Nanobody variants against a bacterial flavin reductase-like domain

The target was a flavin reductase-like domain-containing protein from Bacteria, and the sequence used may be one domain of a longer protein. Proteins of this family typically work with flavin cofactors.

Target sequence: MVSSDKITQKIAEIFGGNGMASVVEEAFARRFPEAVVLATTRSPEGKPNIITLGWWMRTSHKPPMVAISVAHKRFSYELLVRTGEFVLVIPPEEWADAAWLCGTKSGRDVDKFSQTGLKALNADKVSPPLIEGAVAQFECVVRAMVPTGDHTVFAGEVVAAHLGPSKPPLYSLNRSLKLGGVRAADR

The site considered here combined a helix (Tyr77 to Thr83), neighbouring strands (including Val141 to Met145, and Pro147) and loops holding Pro44, Glu45, Gly84 and Lys125. Its surface was mixed. Val142, Met145 and Pro147 offered nonpolar area, Arg82, Arg143 and Lys125 carried positive charge, and Glu45, Glu78 and Glu85 carried negative charge.

The binder was a nanobody, a single antibody domain that usually meets its target through three variable loops, CDR1, CDR2 and CDR3. Residues were numbered sequentially along the chain, not by an antibody scheme.

Starting binder sequence: EVQLVESGGGLVQPGGSLRLSCAASDYSPDFFIMGWYRQAPGKGREFVAAIADEGITAYADSVKGRFTISRDNSKNTVYLQMNSLRAEDTAVYYCAARGRRRGRSYYWGQGTQVTVSS

Structure prediction before any mutation:
Amino acid sequence: MVSSDKITQKIAEIFGGNGMASVVEEAFARRFPEAVVLATTRSPEGKPNIITLGWWMRTSHKPPMVAISVAHKRFSYELLVRTGEFVLVIPPEEWADAAWLCGTKSGRDVDKFSQTGLKALNADKVSPPLIEGAVAQFECVVRAMVPTGDHTVFAGEVVAAHLGPSKPPLYSLNRSLKLGGVRAADR
Amino acid sequence: EVQLVESGGGLVQPGGSLRLSCAASDYSPDFFIMGWYRQAPGKGREFVAAIADEGITAYADSVKGRFTISRDNSKNTVYLQMNSLRAEDTAVYYCAARGRRRGRSYYWGQGTQVTVSS
Repeated sequence: MVSSDKITQKIAEIFGGNGMASVVEEAFARRFPEAVVLATTRSPEGKPNIITLGWWMRTSHKPPMVAISVAHKRFSYELLVRTGEFVLVIPPEEWADAAWLCGTKSGRDVDKFSQTGLKALNADKVSPPLIEGAVAQFECVVRAMVPTGDHTVFAGEVVAAHLGPSKPPLYSLNRSLKLGGVRAADR
Repeated sequence: EVQLVESGGGLVQPGGSLRLSCAASDYSPDFFIMGWYRQAPGKGREFVAAIADEGITAYADSVKGRFTISRDNSKNTVYLQMNSLRAEDTAVYYCAARGRRRGRSYYWGQGTQVTVSS
């Protein structure tokens, strides 16, 4: 049994306000499509988790670093604070259903690898797993945490990187977590 | 070699409070994450609370609203304020810390007993 429906909460947030909060959310909705990643974690007890994120960026070339923004209510937030490690995963577009599940269900309640059929592999440098078949993925060690309201930004140094099949990556296409691919634009 | 030394454990009645402290014996290393775990008799060690040097915190669901973690970076010390204590909080409480260096070194204290009687 899942603890909450993130899609229902997101819809309520979008439509619940009047004034500046509503305009801010409508303005953010104009950013789509946005690149989607997965982030894996693993508790010290050995339990892995996966979350789906749109709020990520590359933050440094030397050393190579990325950042992810994670809501405090997510189980992976607790795991990130406790362990300071994650794998950033660039999924192919055909993982849309798996990514939806990982973005809407809590890992406190379900085994996301079993539910999605995604296959965990051992990472080289960090405890969280790699995912077999990813377009690319990055083993990360958290170097800084910055609170940003109801989220925290975790800045991770890339300590290993992996290439997978050259496939179109996954995007979020609207504010209701519609996931899919985009086409190349020649224009 | 860095050692973590816990203090503040003891015997307390249900509904009572205790404040645990954990100090590093050595200025080095710079601890990125400090926290508390606990182990009740016959059970595995479980997460209680953690705090990063920037003040970011995480809590186990079982203690949210009752326990507060804090740290004093100038003293390399982490605290756990435990309020509204219950019998199920009885355990040995362990301080834990992790440095900023690549990766993998967790430091553990020896533990301090907390007993909530009756």

The structures and the effect of every change were computed with a structure prediction model; nothing was measured. The starting binder had no reliably placed pose, so its contacts could not be read. Each variant below was compared with the parent sequence, meaning the best design up to that point.

1. Variant 1 carried one change in CDR1, F32I. It was inferior to the parent sequence by the score. Neither the phenylalanine nor the isoleucine version was placed reliably against the target, so no contact accounts for the drop. Both side chains are nonpolar, but isoleucine has no aromatic ring, and that loss may have mattered. Phe32 stayed in the parent sequence.

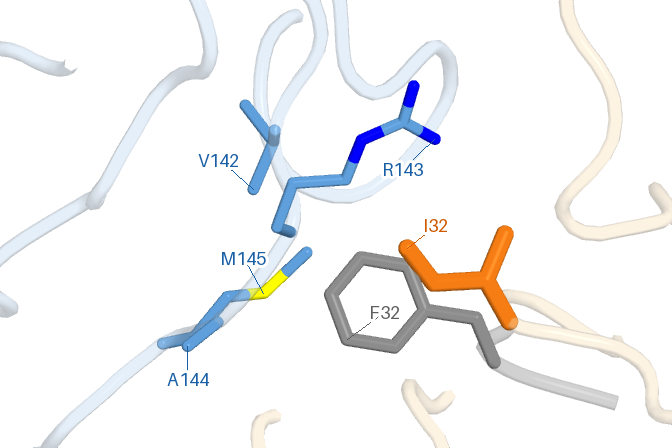
Close-up of F32I, with the old side chain in gray, the new one in orange and target residues Val142, Arg143, Ala144 and Met145 in blue. Dashes in these pictures mark polar contacts in a single prediction; the text goes by what most predictions agree on, which may be fewer bonds.

2. Variant 2 joined I56W in CDR2 with G103H in CDR3, and its predicted binding was weaker than the parent's. Tryptophan is much larger than isoleucine, and histidine puts a side chain where glycine has none, so added bulk is a possible reason. The pose was uncertain before and after, and the two changes were not tested apart. Both were dropped.

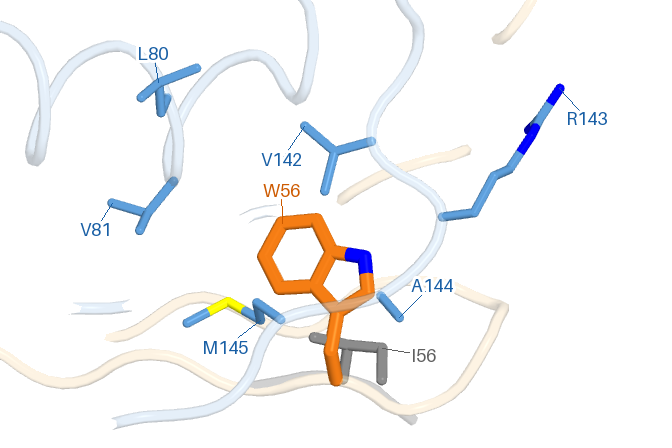
Close-up of I56W, with the old binder laid onto the new pose, near target residues Leu80, Val81, Val142, Arg143, Ala144 and Met145.

3. Variant 3 made the change A52V in CDR2. It was predicted to be harmful. Valine is nonpolar like alanine but larger and branched, which may suit a tight position poorly. That remains a guess, because neither version gave a dependable view of what residue 52 touched. Ala52 was kept.

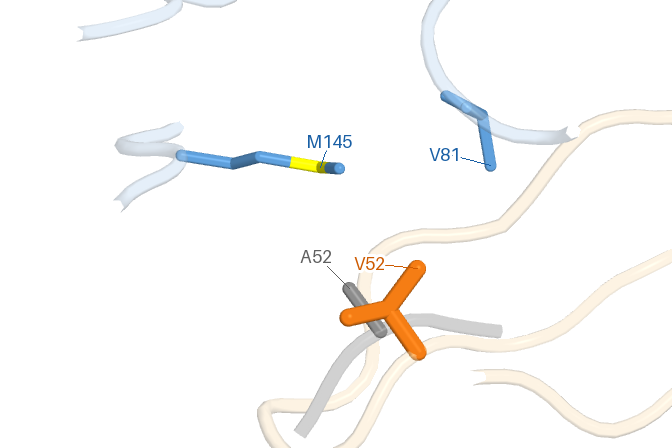
Close-up of A52V, with target residues Val81 and Met145 drawn.

4. Variant 4 combined F32D in CDR1 with E54Q in CDR2. The modelled interface deteriorated relative to the parent sequence. The first change swapped a large aromatic ring for a small, negatively charged side chain; the second removed a negative charge while keeping a similar size. Losing the nonpolar ring at 32 may have hurt, but the pair cannot be separated and no trustworthy contacts were available. Neither change was carried forward.

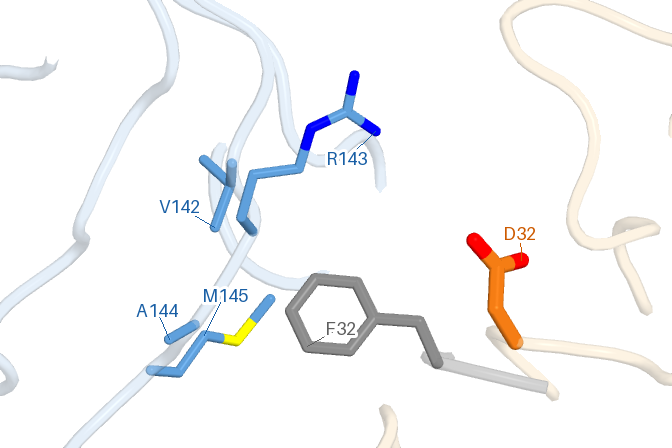
Close-up of F32D, with target residues Val142, Arg143, Ala144 and Met145 drawn.

5. Variant 5 changed the same CDR1 position to tyrosine, F32Y. It was superior to the parent sequence by the score, and Tyr32 was carried forward. The binder now had a readable placement, in which Tyr32 lay against Val142 and Met145 of the target. Tyrosine keeps the aromatic ring of phenylalanine and adds a hydroxyl, a combination that may suit a nonpolar patch with polar backbone close by. What Phe32 had touched remained unknown, so the contacts could not be compared directly.

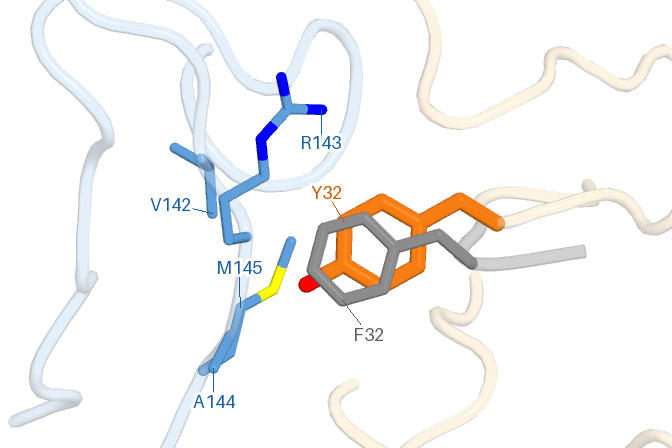
Close-up of F32Y, with target residues Val142, Arg143, Ala144 and Met145 drawn.

6. Variant 6 paired Y32L in CDR1 with Y106D in CDR3, and predicted binding was far weaker. In the parent sequence, Tyr32 rested on Val142 and Met145, while the Tyr106 side chain hydrogen-bonded to the backbone of Arg82. With both tyrosines gone, the placement was no longer dependable. Two aromatic side chains were lost at once, which probably contributed, though the share of each could not be told. Both tyrosines were retained.

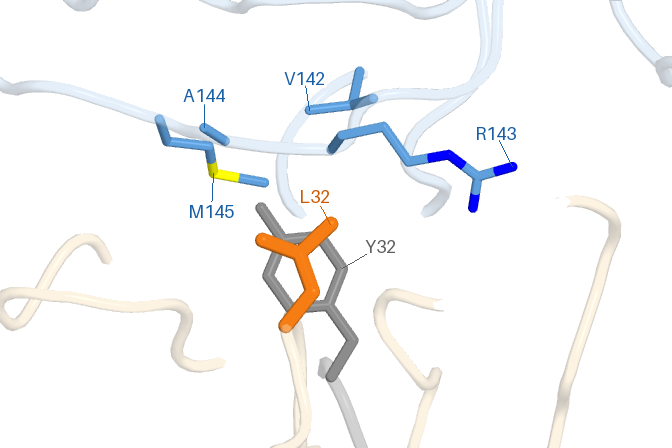
Close-up of Y32L, with target residues Val142, Arg143, Ala144 and Met145 drawn.

7. Variant 7 combined I56K in CDR2 with R102K in CDR3. These changes were predicted to be very harmful together. Ile56 had sat among Tyr77, Met145 and Pro147, and Arg102 had rested on Val159; neither contact could be read reliably afterwards. Lysine brings a positive charge to the largely nonpolar surroundings of residue 56, a likely cost. R102K preserves the charge, but its own effect was not isolated. The parent sequence was unchanged.

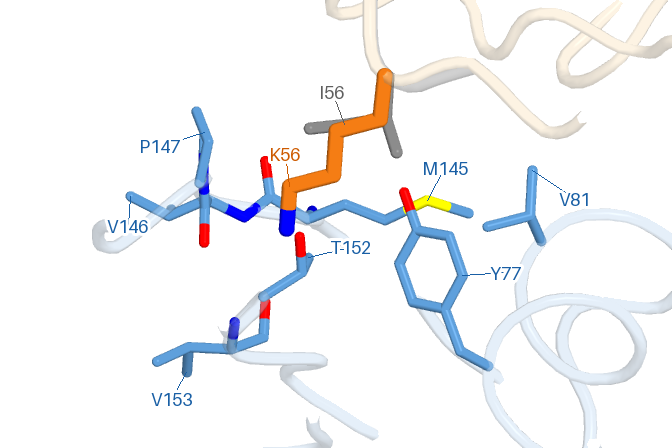
Close-up of I56K, with the variant laid onto the earlier design's pose, near target residues Tyr77, Val81, Met145, Val146, Pro147, Thr152 and Val153.

8. Variant 8 made one change in CDR3, R101T, and it was predicted to be harmless, scoring about level with the parent. Arg101 had no lasting contact with the target, and neither did Thr101. That fits the small effect, even though a charged side chain was replaced by a smaller, uncharged one. Nearby, the Arg100 side chain lost its hydrogen bond to the backbone of Arg143, with no clear penalty. With no gain to keep, Arg101 stayed.

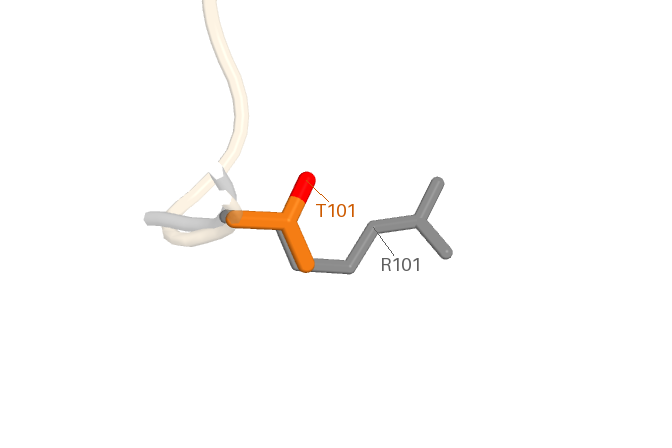
Close-up of R101T, with no target residue close enough to be drawn.

9. Variant 9 put Y32F in CDR1 together with R102K in CDR3. It was inferior by the score. Before the changes, Tyr32 lay on Val142 and Met145 and Arg102 on Val159; afterwards the pose was too uncertain to read either contact. Phenylalanine keeps the ring but lacks tyrosine's hydroxyl, so that group may have been missed. The lysine could also have contributed, and the pair leaves the question open. Tyr32 and Arg102 were kept.

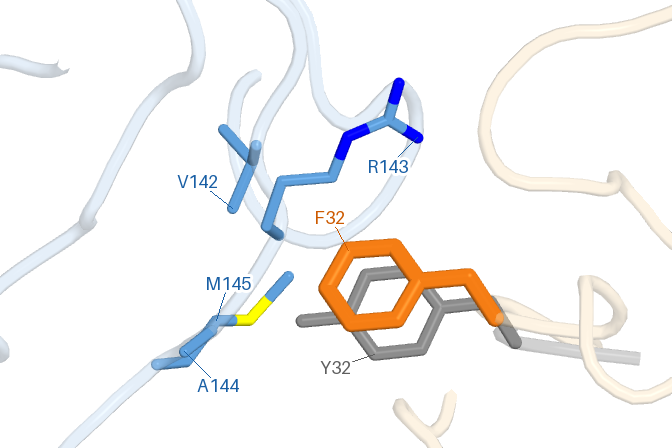
Close-up of Y32F, with target residues Val142, Arg143, Ala144 and Met145 drawn.

10. Variant 10 tested Y32N alone. The modelled interface deteriorated. Tyr32 had covered Val142 and Met145, whereas the asparagine version had no dependable placement. Asparagine is polar, but it is small and has no aromatic ring, so it probably offers these nonpolar target residues much less. Tyr32 remained in the parent sequence.

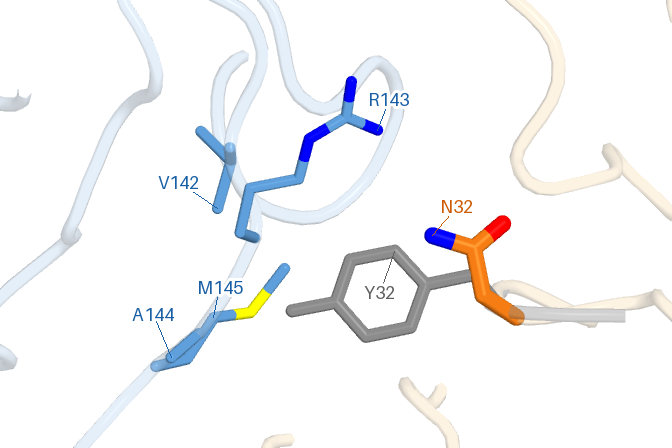
Close-up of Y32N, with target residues Val142, Arg143, Ala144 and Met145 drawn.

11. Variant 11 made two changes, I56V in CDR2 and R102A in CDR3. The modelled interface improved greatly, and both changes were carried forward. Val56 kept contact with Met145 and Pro147 but gave up Tyr77. Residue 102 moved from Val159 to Lys125, where alanine brings no positive charge to face the lysine's own; this may have helped. Elsewhere, Ile33 gained contact with Thr83, Arg98 reached Glu85, and the backbone of Gly103 hydrogen-bonded to Glu85. The Arg100 side chain's bond to the backbone of Arg143 was lost. The gain belongs to the pair, since neither change was tried alone.

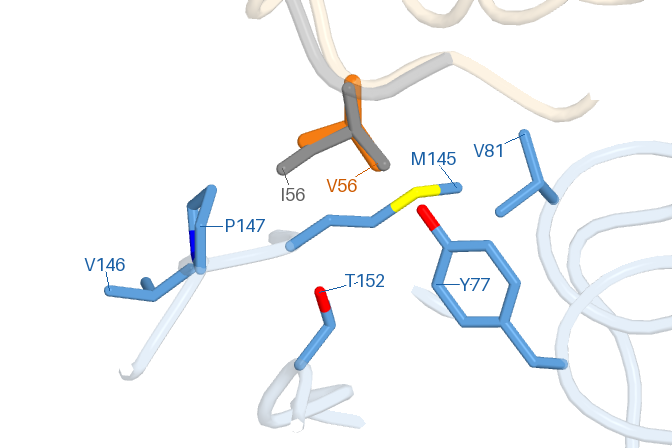
Close-up of I56V, with target residues Tyr77, Val81, Met145, Val146, Pro147 and Thr152 drawn.

12. Variant 12 carried two neighbouring CDR2 changes, A52S and D53N, and was superior to the parent sequence by the score. Both were carried forward. Residue 52 touched Met145 as alanine and still did as serine. Residue 53 had no stable target contact in either form. The listed contacts therefore do not explain the gain. Serine adds only a small polar group and asparagine removes a negative charge, but which change mattered was not resolved.

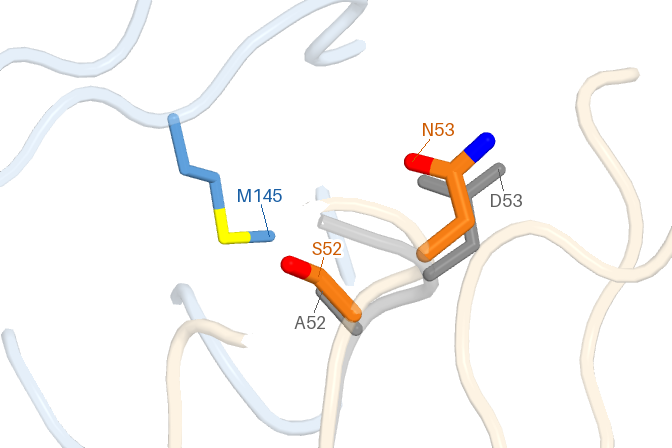
Close-up of A52S and D53N, with target residue Met145 drawn.

13. Variant 13 joined Y32L in CDR1 with Y106E in CDR3, and its predicted binding was far weaker than the parent's. Tyr32 now did more than cover Val142 and Met145: its side chain also hydrogen-bonded to the backbone of Ala144 and Met145. Leu32 only grazed Gly84, Val142, Arg143 and Met145. Tyr106 had rested on Pro44 and bonded to the backbone of Arg82 and Thr83, while Glu106 kept just a faint touch on Pro44. Leucine cannot form side-chain hydrogen bonds, a probable part of the loss, but the two changes came together. Both tyrosines stayed.

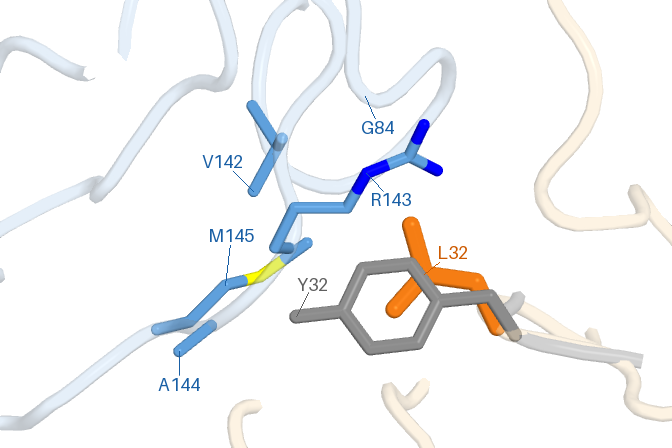
Close-up of Y32L, with target residues Gly84, Val142, Arg143, Ala144 and Met145 drawn.

14. Variant 14 changed CDR2 residue 52 again, this time S52T. It was predicted to be harmful. Thr52 still touched Met145 and still had a hydroxyl, so neither feature was enough to hold the score. Contacts around it disappeared: Ile33 with Met145, Glu54 with Ala144, and Arg98 with Glu85. Threonine's extra bulk may have disturbed the fit. Ser52 was retained.

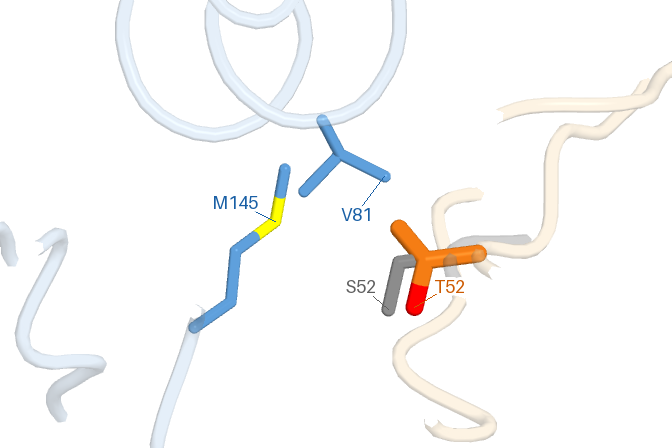
Close-up of S52T, with target residues Val81 and Met145 drawn.

15. Variant 15 returned to CDR3 with R101T, now in the improved parent sequence. The change was again predicted to be harmless, with a score about equal to the parent's. Arg101 made only a marginal contact with Glu85, and Thr101 did the same. Opposite charges might have been expected to favour arginine, but so slight a contact probably gave them little influence. Arg101 was left in place.

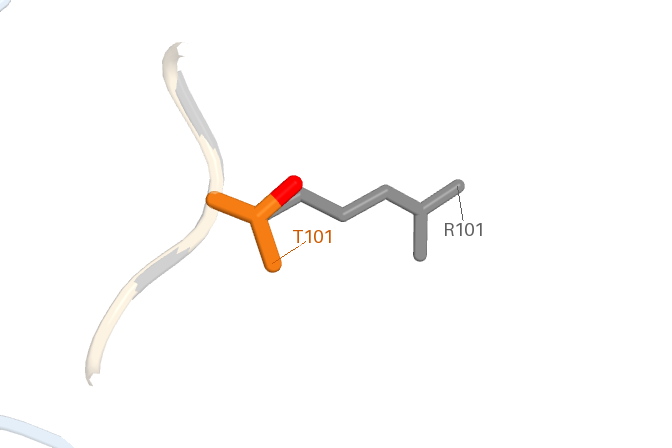
Close-up of R101T in the later parent sequence, with no target residue close enough to be drawn.

16. Variant 16 tested Y32L by itself, and the modelled interface deteriorated severely. Leu32 kept its contact with Val142 but lost the one with Met145, along with the side-chain hydrogen bonds to the backbone of Ala144 and Met145. Leucine is nonpolar, yet it has neither an aromatic ring nor a hydroxyl, which plausibly explains the loss. Here the large drop could be assigned to residue 32 alone. Tyr32 was kept.

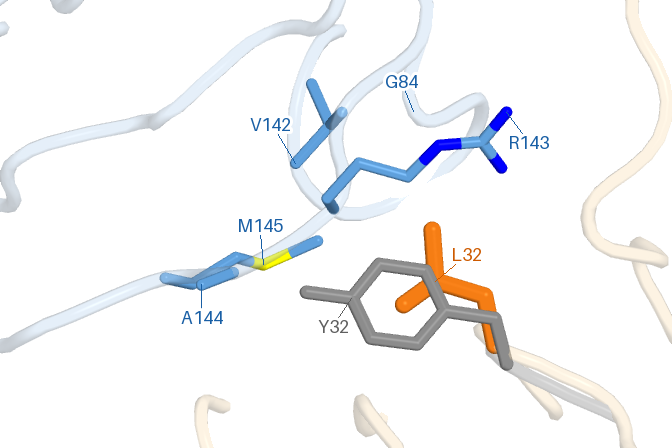
Close-up of Y32L as a single change, with target residues Gly84, Val142, Arg143, Ala144 and Met145 drawn.

17. Variant 17 made the CDR2 change S52V, and it was inferior to the parent sequence by the score. Val52 still met Met145, but contacts nearby were lost: Tyr32 with Val142, Ile33 with Met145, and Glu54 with Ala144. Valine is bulkier than serine and lacks its hydroxyl. Since threonine had a hydroxyl and also fell short, size is the simpler inference. Ser52 stayed.

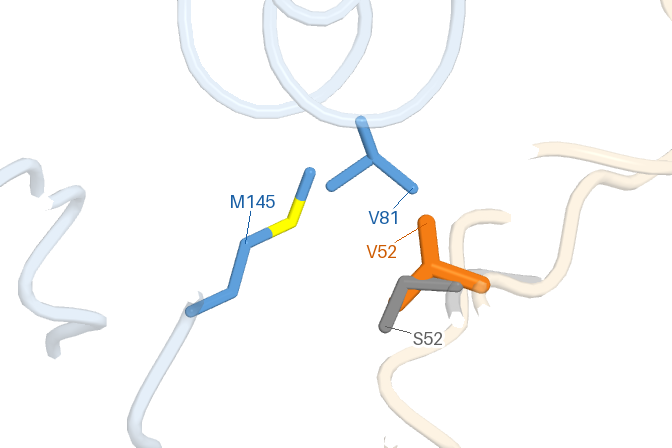
Close-up of S52V, with target residues Val81 and Met145 drawn.

18. Variant 18 isolated Y32F in CDR1. Its predicted binding was weaker than the parent's. Phe32 still covered Val142 and Met145 and also touched Arg143, so nonpolar contact was not lacking. What vanished was the side chain's hydrogen bonding to the backbone of Ala144 and Met145. The missing hydroxyl is therefore the likeliest reason for the drop. The parent sequence kept Tyr32.

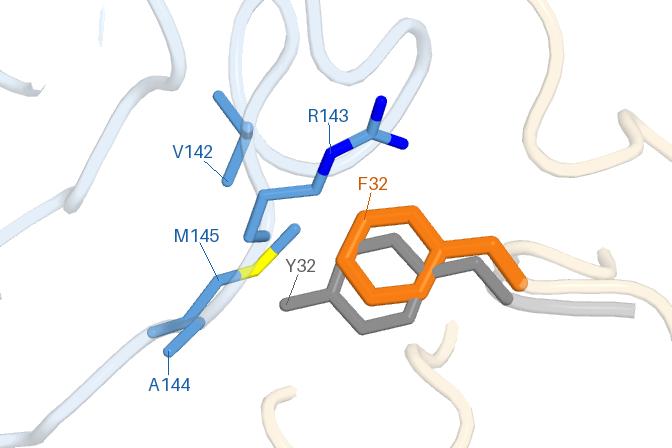
Close-up of Y32F as a single change, with target residues Val142, Arg143, Ala144 and Met145 drawn.

The best design overall was the parent sequence left by variant 12. It differed from the starting binder by F32Y, A52S, D53N, I56V and R102A, scored far better than that start, and had a confidently predicted interface.

Final binder sequence: EVQLVESGGGLVQPGGSLRLSCAASDYSPDFYIMGWYRQAPGKGREFVAAISNEGVTAYADSVKGRFTISRDNSKNTVYLQMNSLRAEDTAVYYCAARGRRAGRSYYWGQGTQVTVSS

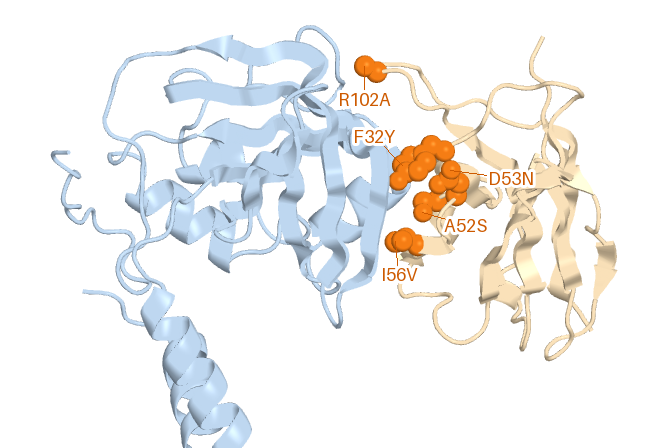
The whole final complex, with the target in pale blue, the binder in pale orange and the side chains that differ from the start shown as orange spheres.

For this target, the predictions favored a binder that covers the nonpolar patch around Val142, Met145 and Pro147 while also bonding to nearby backbone. Binder position 32 gave the clearest lesson. It wanted tyrosine, with both an aromatic ring and a hydroxyl. Phenylalanine, asparagine and leucine each scored lower when tested alone against tyrosine, leucine by a wide margin.

Position 52, against Met145, favored a small side chain. Valine lost to alanine in the start, and threonine and valine both lost to serine later. Serine's own advantage over alanine is less certain, because it arrived with D53N. At position 56, a modest nonpolar side chain such as valine fits beside Met145 and Pro147. Lysine and tryptophan appeared only in losing pairs, so avoiding charge or great bulk there is sensible but unproven. Alanine at position 102, near Lys125, belonged to the strongest single step, again without separate proof.

Tyr106 appeared useful through Pro44 and the backbone of Arg82 and Thr83. Its replacement by an acidic residue was tested only alongside Y32L, which was very harmful alone in the later parent, so its own weight is unknown. In the final model, Arg98 formed a salt bridge with Glu85, Ile33 lay against Val81, Arg82, Thr83 and Met145, and framework residues Tyr37 and Phe47 met Arg82. These look worth preserving, although none was changed directly. Position 101 tolerated threonine in both tests and seems free to vary, at least that far. Whether any of these designs binds in reality remains unknown.